# A nanobody against a flavobacterial thioesterase superfamily protein

A glutamine projects from a helix of the target, a thioesterase superfamily protein from Flavobacteriia, and draws hydrogen bonds from the starting nanobody's framework, CDR2 and CDR3. Beside that helix, CDR3 runs along the edge of a target strand.

Target sequence: MIDTKLPVFEKKRTVTASEIDDLNHVNNVVYVQWAADVASEHWQTVGTPEMLENYGWIMLKHCIEYKKAAVLGDEILLRTQVGRATNVRYQRFIEIYNASSMDLLAKTTSDWCAIDKTGKPVKISQEIRDLFETL

Starting nanobody: QVQLVESGGGLVRPGGSLRLSCAASGSSISGYNMGWYRQAPGKQRELVARISIGGTTDYADSVKGRFTISRDNAKNAVYLQMNSLKPEDTAVYYCNAYVSLFRIWDYWGQGTQVTVSS

This is the structural model for those sequences.
């Protein structure tokens, strides 16, 4: 659950025609893509050049709840925040809203494993934890 | 895996234009989201433009209407057309390729210098 007393990364985007199914609603798989994209973009924003060149993340678990449909042309607000970290894993929360109505469209919880250039799990440094948990 | 090499930087007067190119090798860019970032001396690296696998673009507010990102998957290249250049556009420009679905990883070029000066 996102706690608005802590740092939250936000992104807006507009629904495009390629994202719509034949019932004129956003395809459920598209919500998963949006969630993955905003997680990547948060990392790009907070990570140092050295971190971005040498480390990344593998999704180990993704749970998504679909609340309301979105349609072509809707403005979407994505909000994301990290949760608890273990030695090599970070929890992430994402909420997806219609930006005009602030209706919740979907929400996710995911677990990500930190990896190095070879794809091996690595310890999440305190420096990385500090970057996600402070503005 | 994917290697990125930027070109097309240089010295240009205010109001001028430059076209940056990013040549990719080692992998096809068709599977990557692509972007341009810039870093001025003493400043953090900042987003300039992104273009998704599907061709959806996103621009920093400071460059909207002046810069255009495009991709040519057949030539394995990404471009940044920069028009109406201003002194504040002076920076090293970096090409970026990234994936996000199931794996988050970023690939970066070495950068090309753009200098906007009288």
């Amino acid at each position: 659950m996102i706690d608005t007393k802590l740092p939250v990364f936000e992104k807006k985007r507009t629904v495009t025609a390629s994202e719509i199914d034949d019932l004129n609603h956003v395809n459920n798989v598209v919500y998963v893509q949006w969630a993955a994209d905003v997680a990547s973009e948060h990392w790009q924003t907070v990570g140092t050049p050295e971190m971005l060149e040498n480390y990344g993340w593998i999704m180990l678990k993704h749970c998504i709840e679909y609340k309301k449909a979105a349609v072509l042309g809707d403005e979407i607000l994505l909000r994301t925040q990290v949760g608890r970290a273990t030695n090599v894993r970070y929890q992430r929360f994402i909420e997806i809203y219609n930006a005009s109505s602030m209706d919740l469209l979907a929400k996710t919880t995911s677990d990500w494993c930190a990896i190095d250039k070879t794809g091996k799990p690595v310890k999440i440094s305190q420096e990385i934890r500090d970057l996600f948990e402070t503005l | 895996q994917v290697q990125l090499v930027e070109s097309g930087g240089g010295l240009v007067r205010p109001g001028g234009s430059l076209r940056l190119s990013c040549a990719a090798s080692g992998s096809s860019i068709s599977g990557y989201n692509m972007g341009w970032y810039r870093q001025a001396p003493g400043k953090q690296r900042e987003l300039v433009a992104r273009i998704s696998i599907g061709g959806t673009t996103d621009y920093a507010d400071s460059v909207k209407g002046r810069f255009t990102i495009s991709r040519d998957n057949a030539k394995n290249a990404v471009y940044l057309q920069m028009n109406s250049l201003k002194p504040e556009d002076t920076a090293v420009y970096y090409c970026n390729a990234y994936v996000s679905l199931f794996r988050i990883w970023d690939y970066w070029g070495q950068g090309t210098q753009v200098t906007v000066s009288s």

Nothing here is measured: the structures and all effects on binding come from computational prediction. Numbering is sequential along each chain and follows no antibody scheme. Each round makes one substitution in the incumbent, the best design so far, and is judged against it.

## The target helix and the CDR3 loop

What happens when p.Asp106Asn removes the charge from a CDR3 aspartate that hydrogen-bonds to the target's Gln44?

The variant is predicted to bind more tightly and becomes the incumbent. Asparagine keeps the bond to Gln44 with nearly the same shape. Since the target helix also carries the acidic Asp37 and Glu41, shedding a negative charge may ease repulsion.

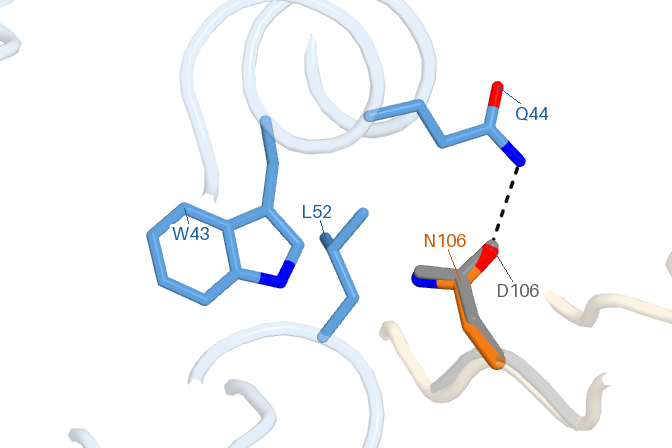
The p.Asp106Asn substitution, with the old side chain in gray, the new one in orange and target residues Trp43, Gln44 and Leu52 in blue. Dashes in these pictures mark polar contacts in a single prediction; a bond that most other predictions lack is treated as absent in the text.

The binder's Trp105 lies against target residues Asn54, Tyr55, Gly56, Ile115, Asp116 and Lys117. How does p.Trp105Val fare?

By the model, this design is far less likely to bind, so tryptophan stays. Valine finds no lasting contact with the target, probably because it is too short to span the surface the indole covers. Elsewhere, binder Arg103 gains contact with target Ile58, while binder Tyr98 loses touch with target Ser40.

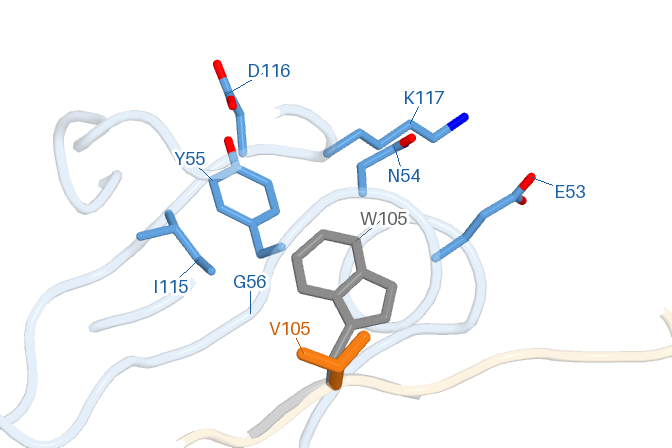
The p.Trp105Val substitution beside target residues Glu53 to Gly56 and Ile115 to Lys117.

What comes of p.Leu101Ile, at a CDR3 leucine that only grazes the target's Val32, Gln33 and Ala36?

The substitution is computed to be unfavorable and is dropped. Isoleucine does settle against Val32 and Gln33, so the contacts do not explain the loss. Branching closer to the backbone might suit this loop less well.

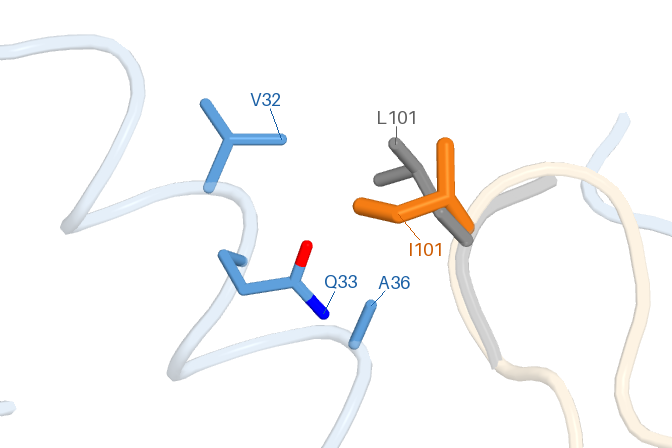
The p.Leu101Ile substitution with target residues Val32, Gln33 and Ala36.

Binder Ile104 sits among the target's Ala39, Ser40, Trp43, Trp57 and Trp112, and its backbone hydrogen-bonds to that of Trp57. What does p.Ile104Met do?

Tighter binding is predicted, and methionine joins Asn106 in the incumbent. It keeps the backbone bond and the same neighbors, apart from Trp43 in this structure. A flexible, unbranched chain may fit this largely hydrophobic pocket more comfortably, although no new contact accounts for the gain.

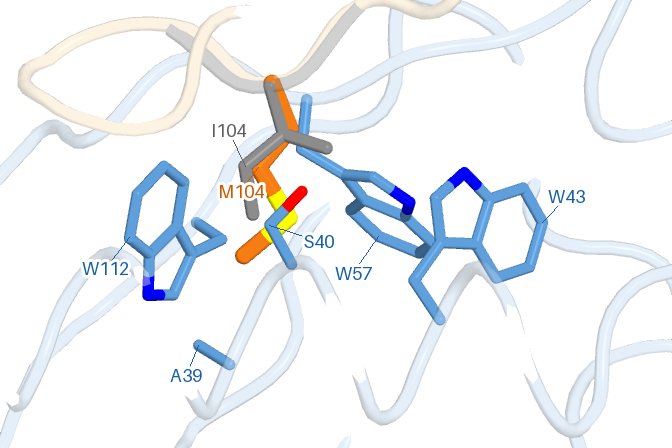
The p.Ile104Met substitution among target residues Ala39, Ser40, Trp43, Trp57 and Trp112.

## The helix's polar face and the neighboring loops

How does the interface respond to p.Tyr98Asp, where the CDR3 tyrosine rests on target Ser40 and Gln44 and hydrogen-bonds to Glu41?

The variant is predicted to bind more weakly, and the incumbent stands. Aspartate makes only a hydrogen bond to Ser40, and binder Arg50 stops packing against Glu41. Losing the ring and placing an acid near an acidic surface are both plausible costs.

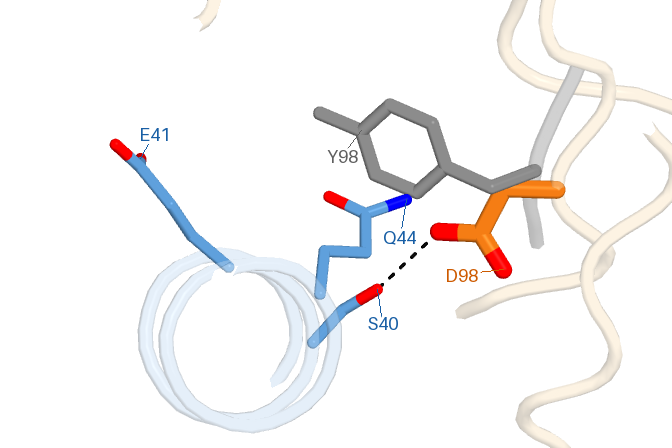
The p.Tyr98Asp substitution facing target residues Ser40, Glu41 and Gln44.

What if p.Trp105Phe puts a different aromatic ring where the binder's tryptophan bridges the target's Asn54 to Gly56 and Ile115 to Lys117 segments?

The change is computed to be strongly unfavorable and is not kept. Phenylalanine still reaches Gly56, Ile115 and Lys117, but misses Asn54, Tyr55 and Asp116. Taken with the valine result, this suggests that the site needs the full breadth of the indole.

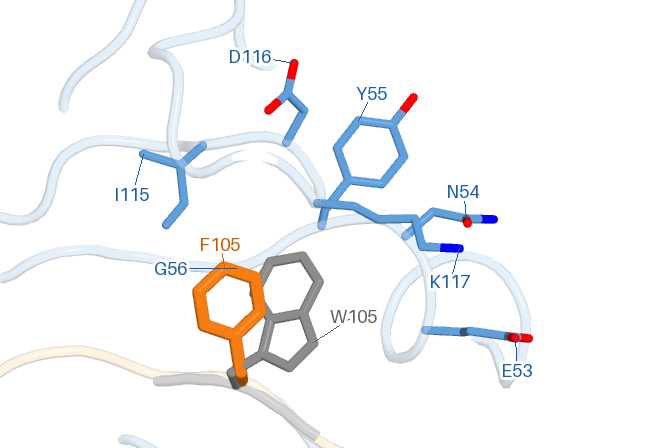
The p.Trp105Phe substitution beside target residues Glu53 to Gly56 and Ile115 to Lys117.

With p.Tyr98Arg, a positive side chain replaces the tyrosine that contacts target Ser40, Glu41 and Gln44. What follows?

Binding becomes far less likely, by the model, and tyrosine remains. Arginine forms salt bridges with target Asp37 and Glu41 and a hydrogen bond to Ser40, but binder Arg50 loses its bond to Gln44. The charge pairs apparently cannot replace a flat ring against the helix, and the new arginine may also disturb Arg50.

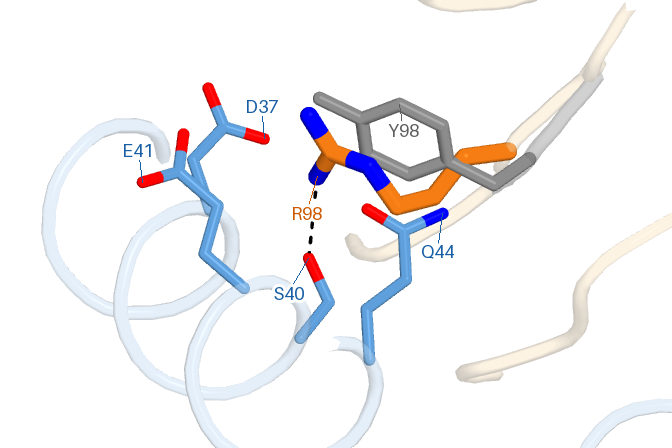
The p.Tyr98Arg substitution with target residues Asp37, Ser40, Glu41 and Gln44.

What is the effect of p.Asn106Tyr, at the asparagine that hydrogen-bonds to the target's Gln44?

Much weaker binding is predicted, so the incumbent keeps asparagine. Tyrosine hydrogen-bonds to target Ser40 and Gln44 and lies against Trp43. Meanwhile, binder residues Asn33, Arg50 and Tyr98 lose contacts with target Asp37, Gln44 and Ser40, respectively. The bulky ring seems to make its own contacts at the expense of the surrounding network.

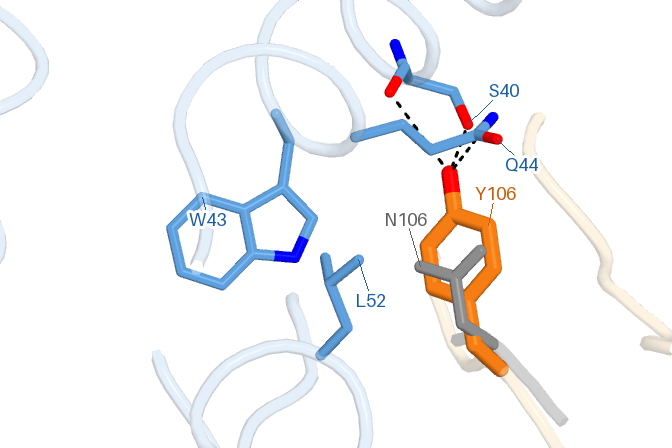
The p.Asn106Tyr substitution near target residues Ser40, Trp43, Gln44 and Leu52.

In CDR1, Asn33 hydrogen-bonds to the target's Asp37. Where does p.Asn33Tyr lead?

It leads to a design that the model finds much less likely to bind, and it is set aside. Tyrosine keeps the bond to Asp37 and adds packing there, and binder Arg103 picks up target Ile58. However, binder Arg50 and Tyr98 lose their hydrogen bonds to target Gln44 and Glu41, and binder Ser100 leaves target Ala36. Here too, added bulk probably displaces neighbors along the helix.

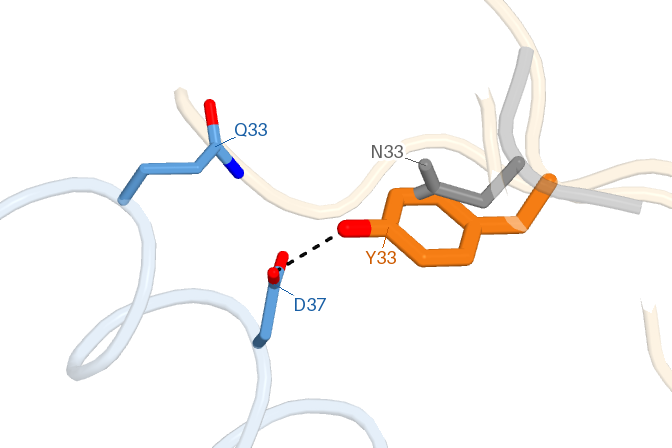
The p.Asn33Tyr substitution with target residues Gln33 and Asp37.

## The strand edge and the helix alongside it

The incumbent's Phe102 holds the target's Met59 through a hydrogen bond between their backbones. How does p.Phe102Pro turn out?

This substitution is computed to be favorable and is carried forward with Met104 and Asn106. The backbone bond survives, presumably through the carbonyl, since proline has no amide hydrogen. Binder Tyr37 gains packing against target Gln44, while binder Ser100 trades its bond to target Gln33 for one to Ser40 and rests against Asp37. Proline may hold the loop in a shape that suits both strand and helix.

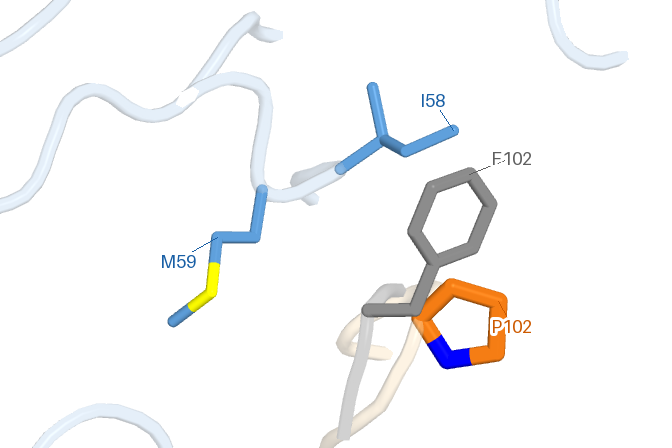
The p.Phe102Pro substitution next to target residues Ile58 and Met59.

In this setting, what does p.Asn106Asp do by returning the asparagine bonded to target Gln44 to its starting identity?

The reverted design is predicted to bind more weakly and is discarded. Aspartate still bonds to Gln44 and also presses against it, but that glutamine loses its packing with binder Tyr37 and its hydrogen bond with binder Asn96. As in the first round, the neutral amide appears to suit this polar cluster better.

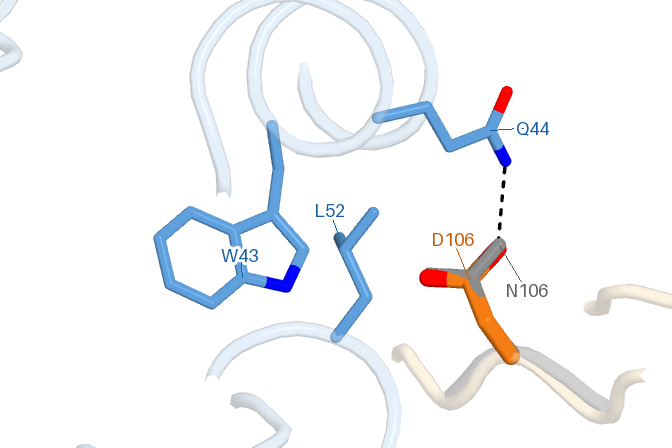
The p.Asn106Asp substitution with target residues Trp43, Gln44 and Leu52.

Binder Ser100 touches target Ala36 and hydrogen-bonds to Asp37 and Ser40. What results when p.Ser100Thr adds a methyl group?

Predicted binding is about the same, and the incumbent keeps serine. Threonine bonds to target Gln33 and Asp37 and sits against Ala36 and Ser40. Binder Asn33, Asn96 and Tyr98 each give up a contact with the helix, and binder Asp58 comes near the like-charged target Glu41. Either small hydroxyl side chain seems acceptable, with the rearrangements roughly canceling.

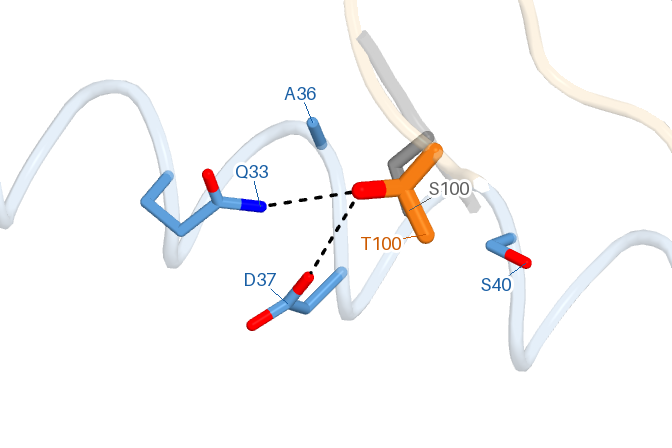
The p.Ser100Thr substitution among target residues Gln33, Ala36, Asp37 and Ser40.

How about p.Tyr98His, at the tyrosine that lies across target Ser40, Glu41 and Gln44 and hydrogen-bonds to Glu41?

The model makes this variant less likely to bind, and it goes no further. Histidine touches and bonds to Gln44 alone, while binder Asn33, Tyr37 and Ser100 lose contacts with the helix. All three replacements tried here suggest that tyrosine's value lies in combining a broad ring with a hydroxyl that reaches Glu41.

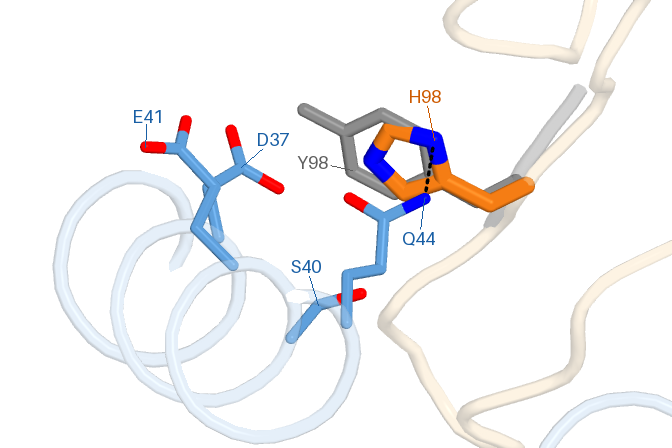
The p.Tyr98His substitution facing target residues Asp37, Ser40, Glu41 and Gln44.

The binder's Arg103 leans on the target's Ile58 and Ile115. What does p.Arg103Ile bring?

The substitution is computed to be roughly neutral, so arginine stays. Isoleucine retains Ile58 and lets go of Ile115, which implies that neither the positive charge nor that extra contact is essential.

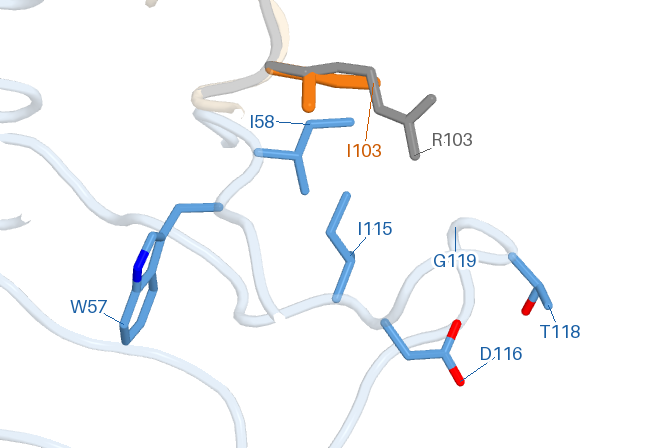
The p.Arg103Ile substitution with target residues including Trp57, Ile58, Ile115 and Asp116.

And what happens with p.Asn106Phe, which puts a nonpolar ring in place of the amide bonded to target Gln44?

The design is predicted to bind far more weakly, leaving the incumbent unchanged. Phenylalanine contacts target Ser40, Trp43, Gln44 and Leu52, but its ring cannot supply the hydrogen bond. Binder Asn33 and Ser100 lose contacts with target Asp37, and binder Tyr98 loses packing against target Glu41. Because tyrosine fares similarly even with a bond to Gln44, bulk is the likelier shared cause.

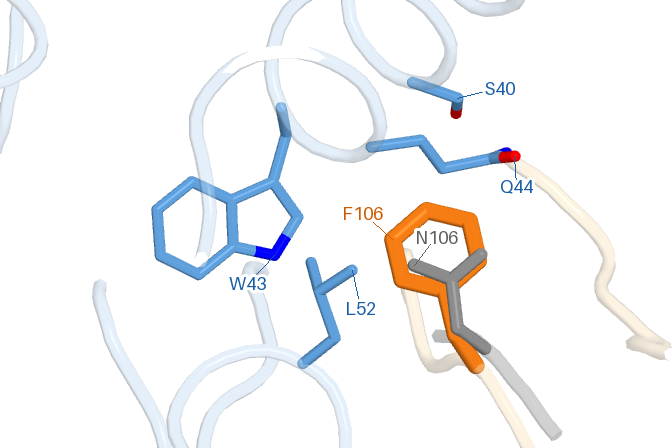
The p.Asn106Phe substitution near target residues Ser40, Trp43, Gln44 and Leu52.

## The whole interface

The best design overall combines p.Phe102Pro, p.Ile104Met and p.Asp106Asn. It is predicted to bind far more tightly than the starting nanobody, and its interface is modelled with confidence.

Final nanobody: QVQLVESGGGLVRPGGSLRLSCAASGSSISGYNMGWYRQAPGKQRELVARISIGGTTDYADSVKGRFTISRDNAKNAVYLQMNSLKPEDTAVYYCNAYVSLPRMWNYWGQGTQVTVSS

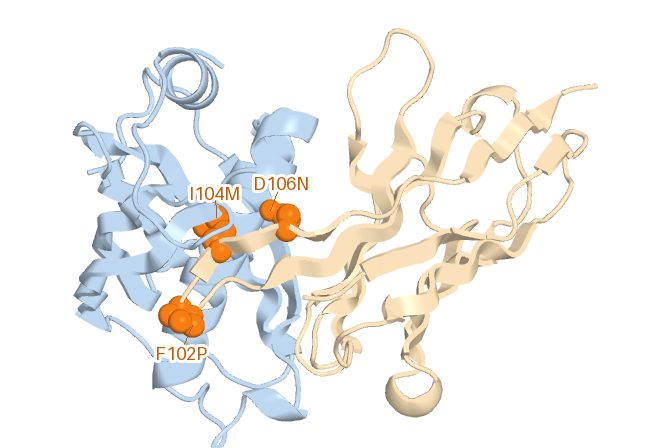
The final complex, with the target in pale blue, the binder in pale orange and the side chains that differ from the start as orange spheres.

What does this target want from a binder?

The predictions favor a CDR3 whose backbone pairs with target Trp57 and Met59, with proline preferred over phenylalanine at binder position 102. They favor methionine at 104 in the pocket lined by target Trp43, Trp57 and Trp112, tryptophan at 105 across the adjoining loops, and leucine over isoleucine at 101. Along the helix, they favor tyrosine at binder position 98 and compact, neutral asparagines at 33 and 106, within a hydrogen-bond network around target Asp37, Glu41 and Gln44. Binder position 100 tolerates threonine, and 103 tolerates isoleucine.

The changes to avoid, by these predictions, are shrinking the binder's Trp105, exchanging its Tyr98 for a charged residue or a smaller ring, restoring the acid at 106, and crowding aromatic rings into 33 or 106. Around this helix, a side chain that gains contacts of its own while its neighbors lose theirs is generally computed to be a poor trade.